Designing a nanobody against a carrier domain-containing protein

Target sequence: MSEQDVADRMVQLLSDLLELAPEDIDPEVPLSAYGIDSVTSTWLAGELTSWCGIPLERELLLGRPSVVEAAEDVMEVVRRQPERNRV

Starting nanobody, numbered sequentially like the target and not by an antibody scheme: QVQLQESGGGLVQPGGSLRLSCSASGSGYFILESGWYRQALGKQRELVANINVINKTYYIDSVKGRFTISRDNAKNMVYLQMNSLKPEDTAVYFCNARAMDLANLRERYDYWGQGTQVTVSS

Here is the predicted structure of the unmutated complex.
Amino acid sequence: MSEQDVADRMVQLLSDLLELAPEDIDPEVPLSAYGIDSVTSTWLAGELTSWCGIPLERELLLGRPSVVEAAEDVMEVVRRQPERNRV
Amino acid sequence: QVQLQESGGGLVQPGGSLRLSCSASGSGYFILESGWYRQALGKQRELVANINVINKTYYIDSVKGRFTISRDNAKNMVYLQMNSLKPEDTAVYFCNARAMDLANLRERYDYWGQGTQVTVSS
């Protein structure tokens, strides 16, 4: 699992949540530009947790990072996981 | 829940202009798309214009170039600027919002205002 895999998954989740085409989501733009708030950011973190199979903080996306920034943060968590990082 | 309130309707002469406003109030929702619909006497309600969270807009052909939809997120407002009005634009105009419920993000609802009359007199 790579940063690009995480970014692609986030774009898919945002596309479904916001009813936007994936190409309309700029991975370098902060999530706040899409109107993401604390409830929707917490939901998005939960969906990433389920997809990764790794416990991410519920508050991971409260800063409304860009997709690229969030993917980097997710991969730092993934790399710290001793038994689940064997992908 | 979302409450929508339109304003700005009235009587104008052909070629005139009006600006409709729609205010959204309430809590527990996230608006995905806002729009204006109209219903002329004896006709079905039809979409006029809509705008989404990234400000992509759509207009029906009969209003392109004359009407402009916009929104102000900070004020929870959606506007319809109507220029070069024609008698055929006479209708009740309704604000619509498609929103997700923040208590259940898979649920989507359409909310409607009460409507505002626009009359373009010959």

All structures here are modeled, and every effect on binding is a prediction drawn from them, not a measurement.

1. Swapped into the starting nanobody, F30M boosts predicted binding. In CDR1, methionine lies against target L18 and G35, just as phenylalanine does. The contacts alone do not explain the gain, though a flexible chain may fit this surface better than a rigid ring. The mutant becomes the baseline, the best design so far.

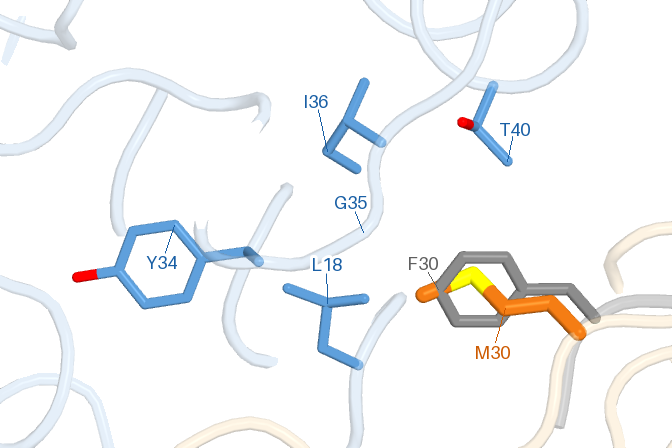
F30M near target L18, Y34, G35, I36 and T40, with the old side chain gray, the new one orange and target residues blue. Each close-up shows one of several predicted models, with close polar atoms joined by dashes; the description keeps to bonds found in a majority of the models.

2. Once R98W is introduced, the modeled interaction weakens sharply. In the baseline, R98 of CDR3 forms a salt bridge with target E19. Tryptophan cannot supply that positive charge, and the mutant has no reliable placement on the target. Arginine stays.

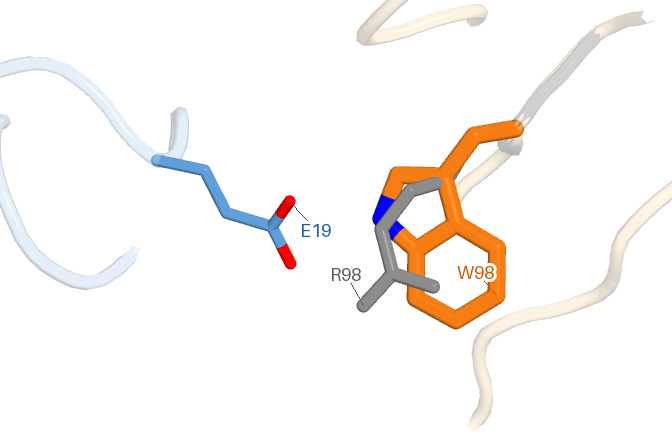
R98W laid onto the earlier design's pose, with target E19.

3. The R98Y mutant is expected to bind far less avidly than the baseline. Tyrosine can donate a hydrogen bond but cannot form the salt bridge to target E19, and the binding geometry is again uncertain. A polar ring seems no substitute for arginine, so the swap is dropped.

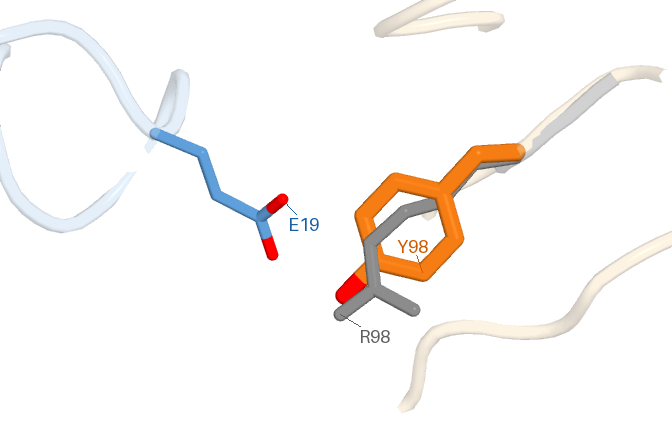
R98Y and target E19, with the mutant superimposed on the earlier pose.

4. V53I leaves predicted binding essentially as it was. Valine in this CDR2 position touches target L20, and the slightly larger isoleucine also reaches L18. Both suit a nonpolar surface, but the added contact brings no clear benefit. The baseline keeps valine.

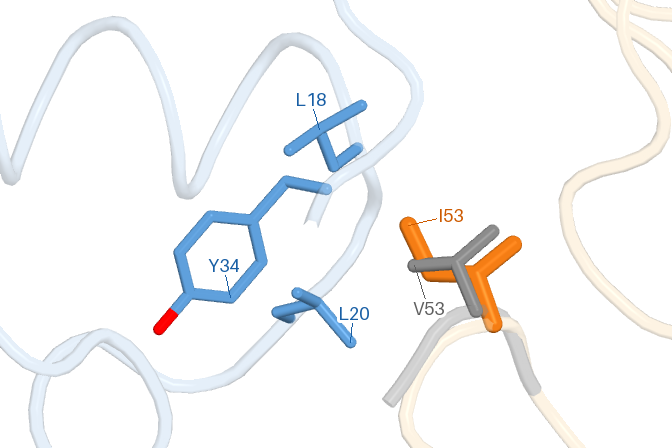
V53I beside target L18, L20 and Y34.

5. For R98L, the predicted verdict is a large loss. Leucine removes the charge that pairs with target E19, and the model yields no dependable complex. Since aromatic and aliphatic replacements all fare badly, the missing salt bridge is a likelier cause than ring bulk. R98 is retained.

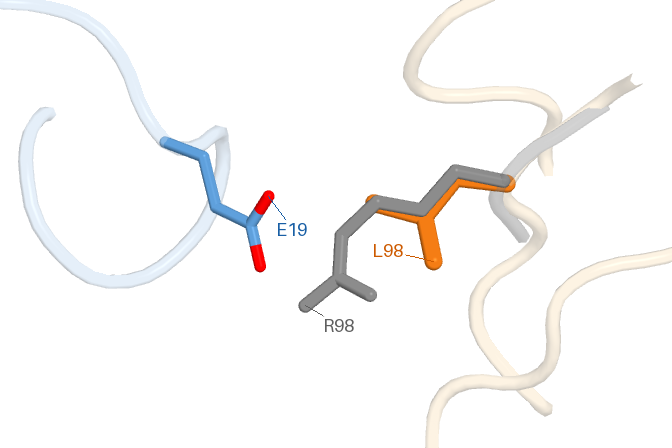
R98L placed on the earlier design's pose, next to target E19.

6. Swapped into the baseline, L105W impairs predicted binding. This CDR3 leucine rests on T40 and W43 of a target helix. Tryptophan keeps W43 but trades T40 for V39, so its broad ring may sit less snugly despite being hydrophobic. Leucine remains.

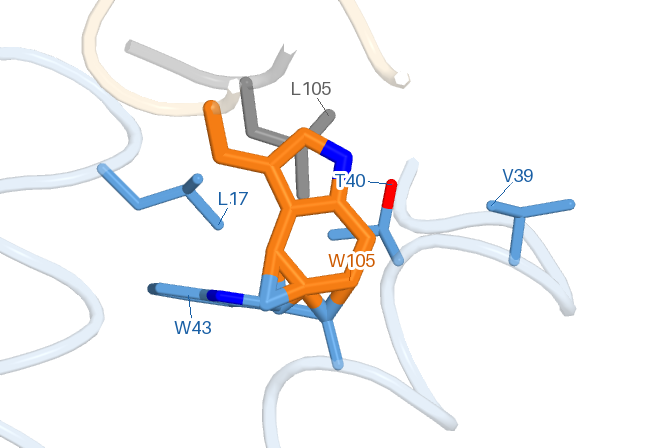
L105W among target L17, V39, T40 and W43.

7. With L32V, the modeled interaction weakens. Valine in CDR1 still touches target L18 and E19, but its shorter side chain may cover them less well. Elsewhere, binder V53 gains contact with target L18 and binder R108 hydrogen-bonds to the backbone of target D16, while binder L105 loses target T40. The swap is discarded.

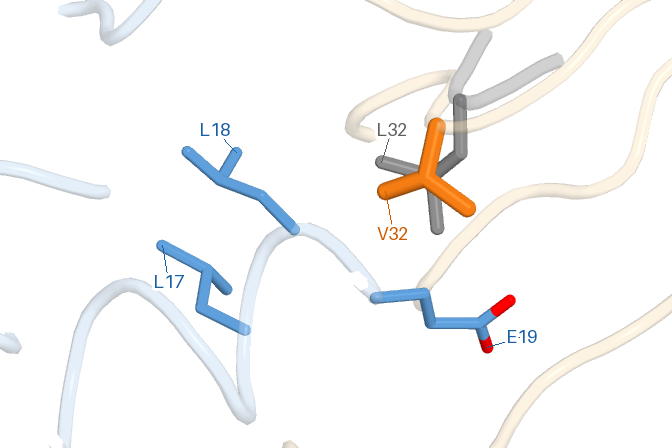
L32V alongside target L17, L18 and E19.

8. The mutant combining V53F, K56R and L102F is expected to bind far less avidly than the baseline. Before the swaps, V53 touches target L20, K56 in CDR2 forms a salt bridge with target D24, and L102 in CDR3 meets target V39. Afterward, the nanobody cannot be placed with confidence. Arginine preserves the charge and the rings might crowd the interface, but no single swap can be blamed. None is kept.

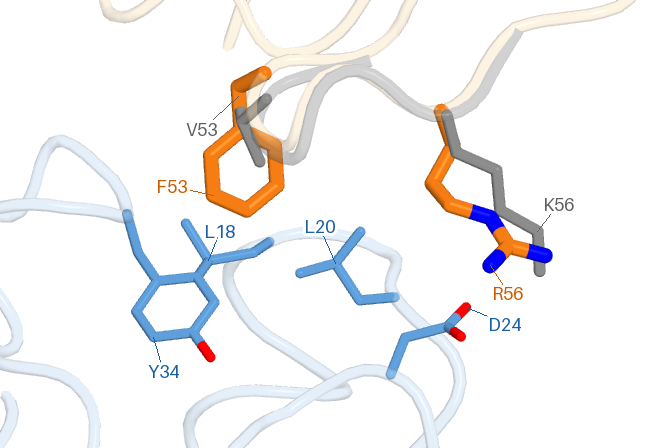
V53F and K56R overlaid on the earlier pose, with target L18, L20, D24 and Y34.

9. Together, E33R, V53I and R106P boost predicted binding. Binder E33 in CDR1 and R106 in CDR3 have no lasting target contacts in the baseline. Now R33 forms a salt bridge with target E19, P106 lies against target W43, and I53 extends from target L20 to L18 and Y34. Binder L105 also gains target V39, and binder R108 presses against target E19. Charge pairing and nonpolar packing could both contribute, although V53I alone was neutral. All three swaps enter the baseline.

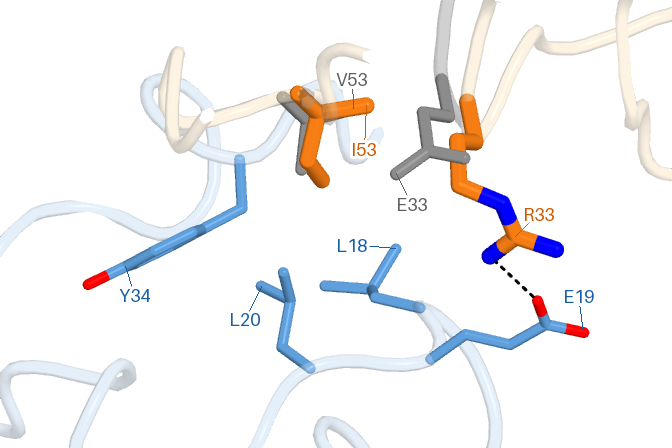
V53I and E33R with target L18, E19, L20 and Y34.

10. For R33L, the computed verdict is neutral. Leucine gives up the salt bridge to target E19 and makes no stable contact in its place, so that bridge appears dispensable. If position 33 contributed to the preceding gain, removing a glutamate near the acidic target may have mattered more than adding arginine. R33 stays.

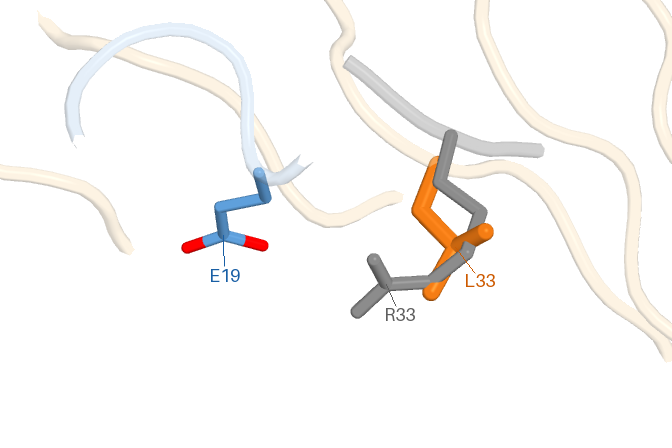
R33L near target E19.

11. Swapped into the baseline, L105G severely impairs predicted binding. Leucine spans target V39, T40 and W43, whereas glycine has no side chain to cover them and may also loosen CDR3. Binder R108 gains a hydrogen bond to the backbone of target D16 but loses its packing against E19. The baseline is unchanged.

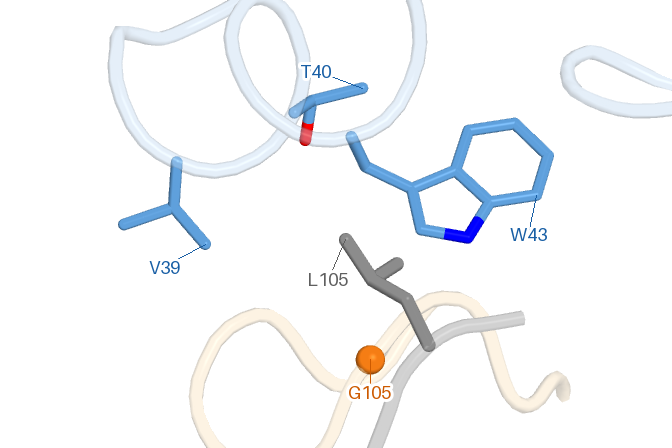
L105G opposite target V39, T40 and W43.

12. Once I54Y is introduced, the modeled interaction weakens greatly. Isoleucine in CDR2 nestles against target L20, D24 and Y34; tyrosine keeps L20 and Y34 but loses D24. Binder M30 also loses target L18, although binder R108 gains a hydrogen bond to the backbone of target D16. The ring may be too large for this site, shifting nearby contacts. Isoleucine is retained.

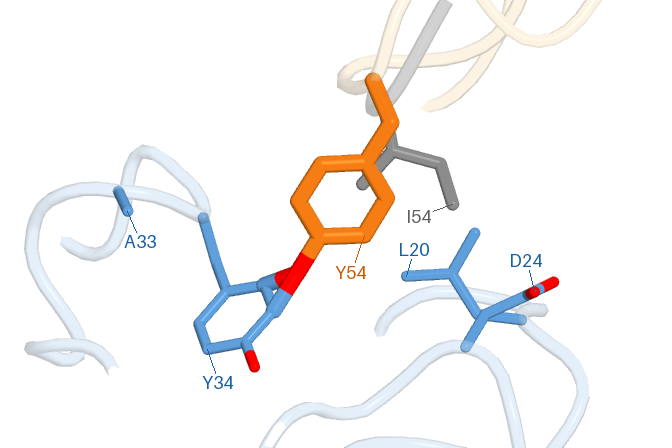
I54Y among target L20, D24, A33 and Y34.

13. The M100L mutant is predicted to bind more avidly than the baseline. Both side chains touch target L17 from CDR3, but branched, less flexible leucine may fit at a lower cost in lost motion. Binder R108 also exchanges its packing against target E19 for a hydrogen bond to the backbone of D16. That exchange occurs with L105G too, so it hardly explains the gain by itself. This mutant becomes the baseline.

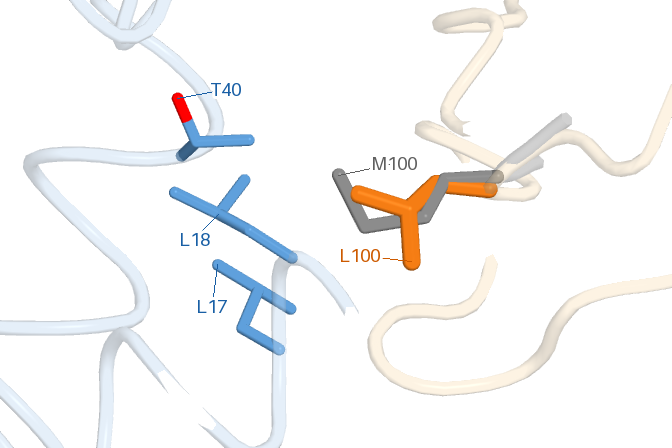
M100L beside target L17, L18 and T40.

14. R108K leaves predicted binding about where it was. Arginine in CDR3 hydrogen-bonds to the backbones of target D16 and L17 and forms a salt bridge with E19. Lysine keeps the D16 bond and simply rests against L17 and E19. A long, positive side chain may suffice without the exact bonding pattern. The baseline keeps arginine.

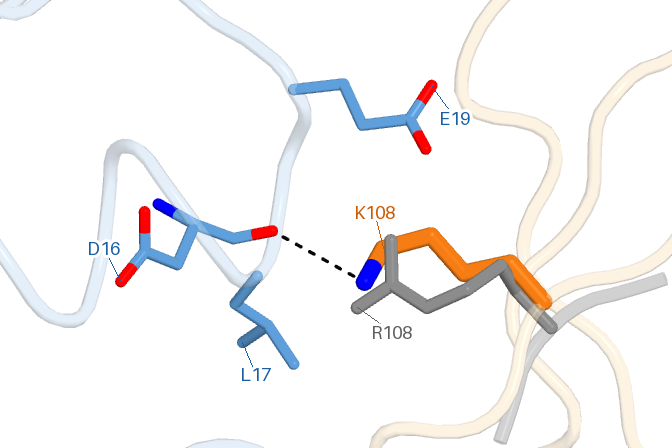
R108K with target D16, L17 and E19.

15. For L105N, the predicted verdict is a large loss. Asparagine is close to leucine in size but polar, and it holds none of the contacts with target V39, T40 and W43. Binder R108 regains packing against target E19, to little apparent effect. Taken with tryptophan and glycine, this suggests that position 105 needs both moderate size and a nonpolar surface. Leucine stays.

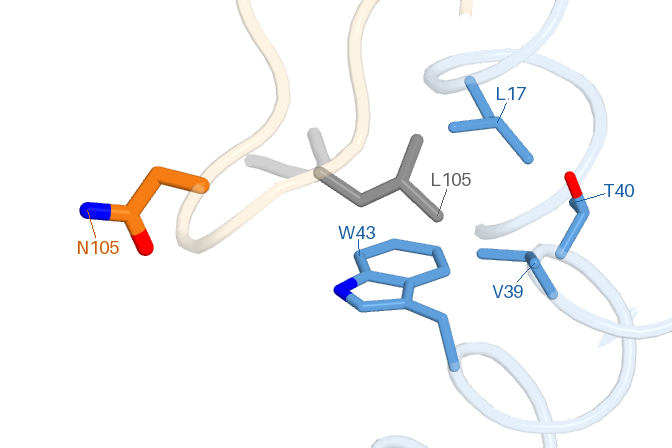
N105 of the L105N mutant near target L17, V39, T40 and W43.

16. Swapped into the baseline, N55D does not appreciably alter predicted binding. Neither asparagine nor aspartate at this CDR2 position makes a persistent target contact, which probably explains why the added negative charge is tolerated. The swap is not adopted.

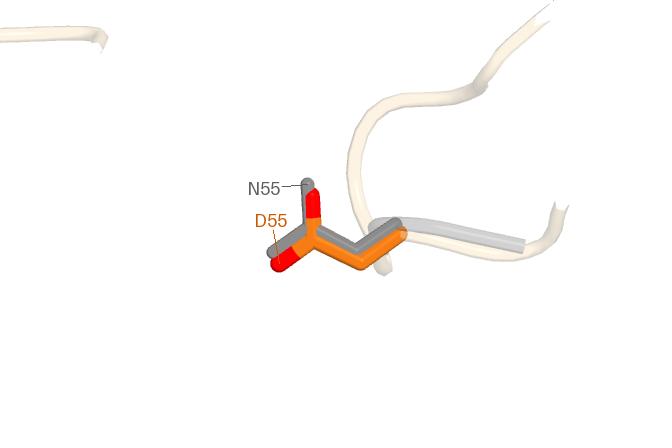
N55D, with no target residue close enough to be drawn.

The best design is the baseline from mutant 13, carrying F30M, E33R, V53I, M100L and R106P. It has a confidently modeled interface and is predicted to bind far better than the starting nanobody.

Final sequence: QVQLQESGGGLVQPGGSLRLSCSASGSGYMILRSGWYRQALGKQRELVANINIINKTYYIDSVKGRFTISRDNAKNMVYLQMNSLKPEDTAVYFCNARALDLANLPERYDYWGQGTQVTVSS

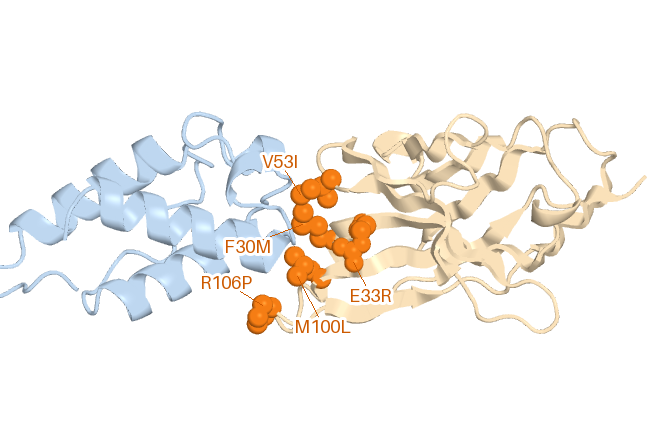
The final complex, with the target pale blue, the binder pale orange and side chains that differ from the start as orange spheres.

The predictions favor a binder that covers the target's nonpolar patches with moderately sized side chains. Leucine at binder 105 suits target V39, T40 and W43, flanked by binder L102 and P106, whose separate contributions are untested. Isoleucine at binder 54 suits target L20, D24 and Y34, while binder 53 accepts valine or isoleucine. Around target L17 and L18, the preferred binder residues are M30, L32 and L100.

The predictions also favor positive charge facing the target's acidic residues, above all binder R98 opposite target E19. Binder K56 pairs with target D24, though it is never varied alone. Binder 108 accepts arginine or lysine, and the salt bridge from binder 33 appears optional. The swaps to avoid are uncharged replacements at binder 98, bulky rings at 54 or 105, glycine or a polar residue such as asparagine at 105, and shortening leucine to valine at 32.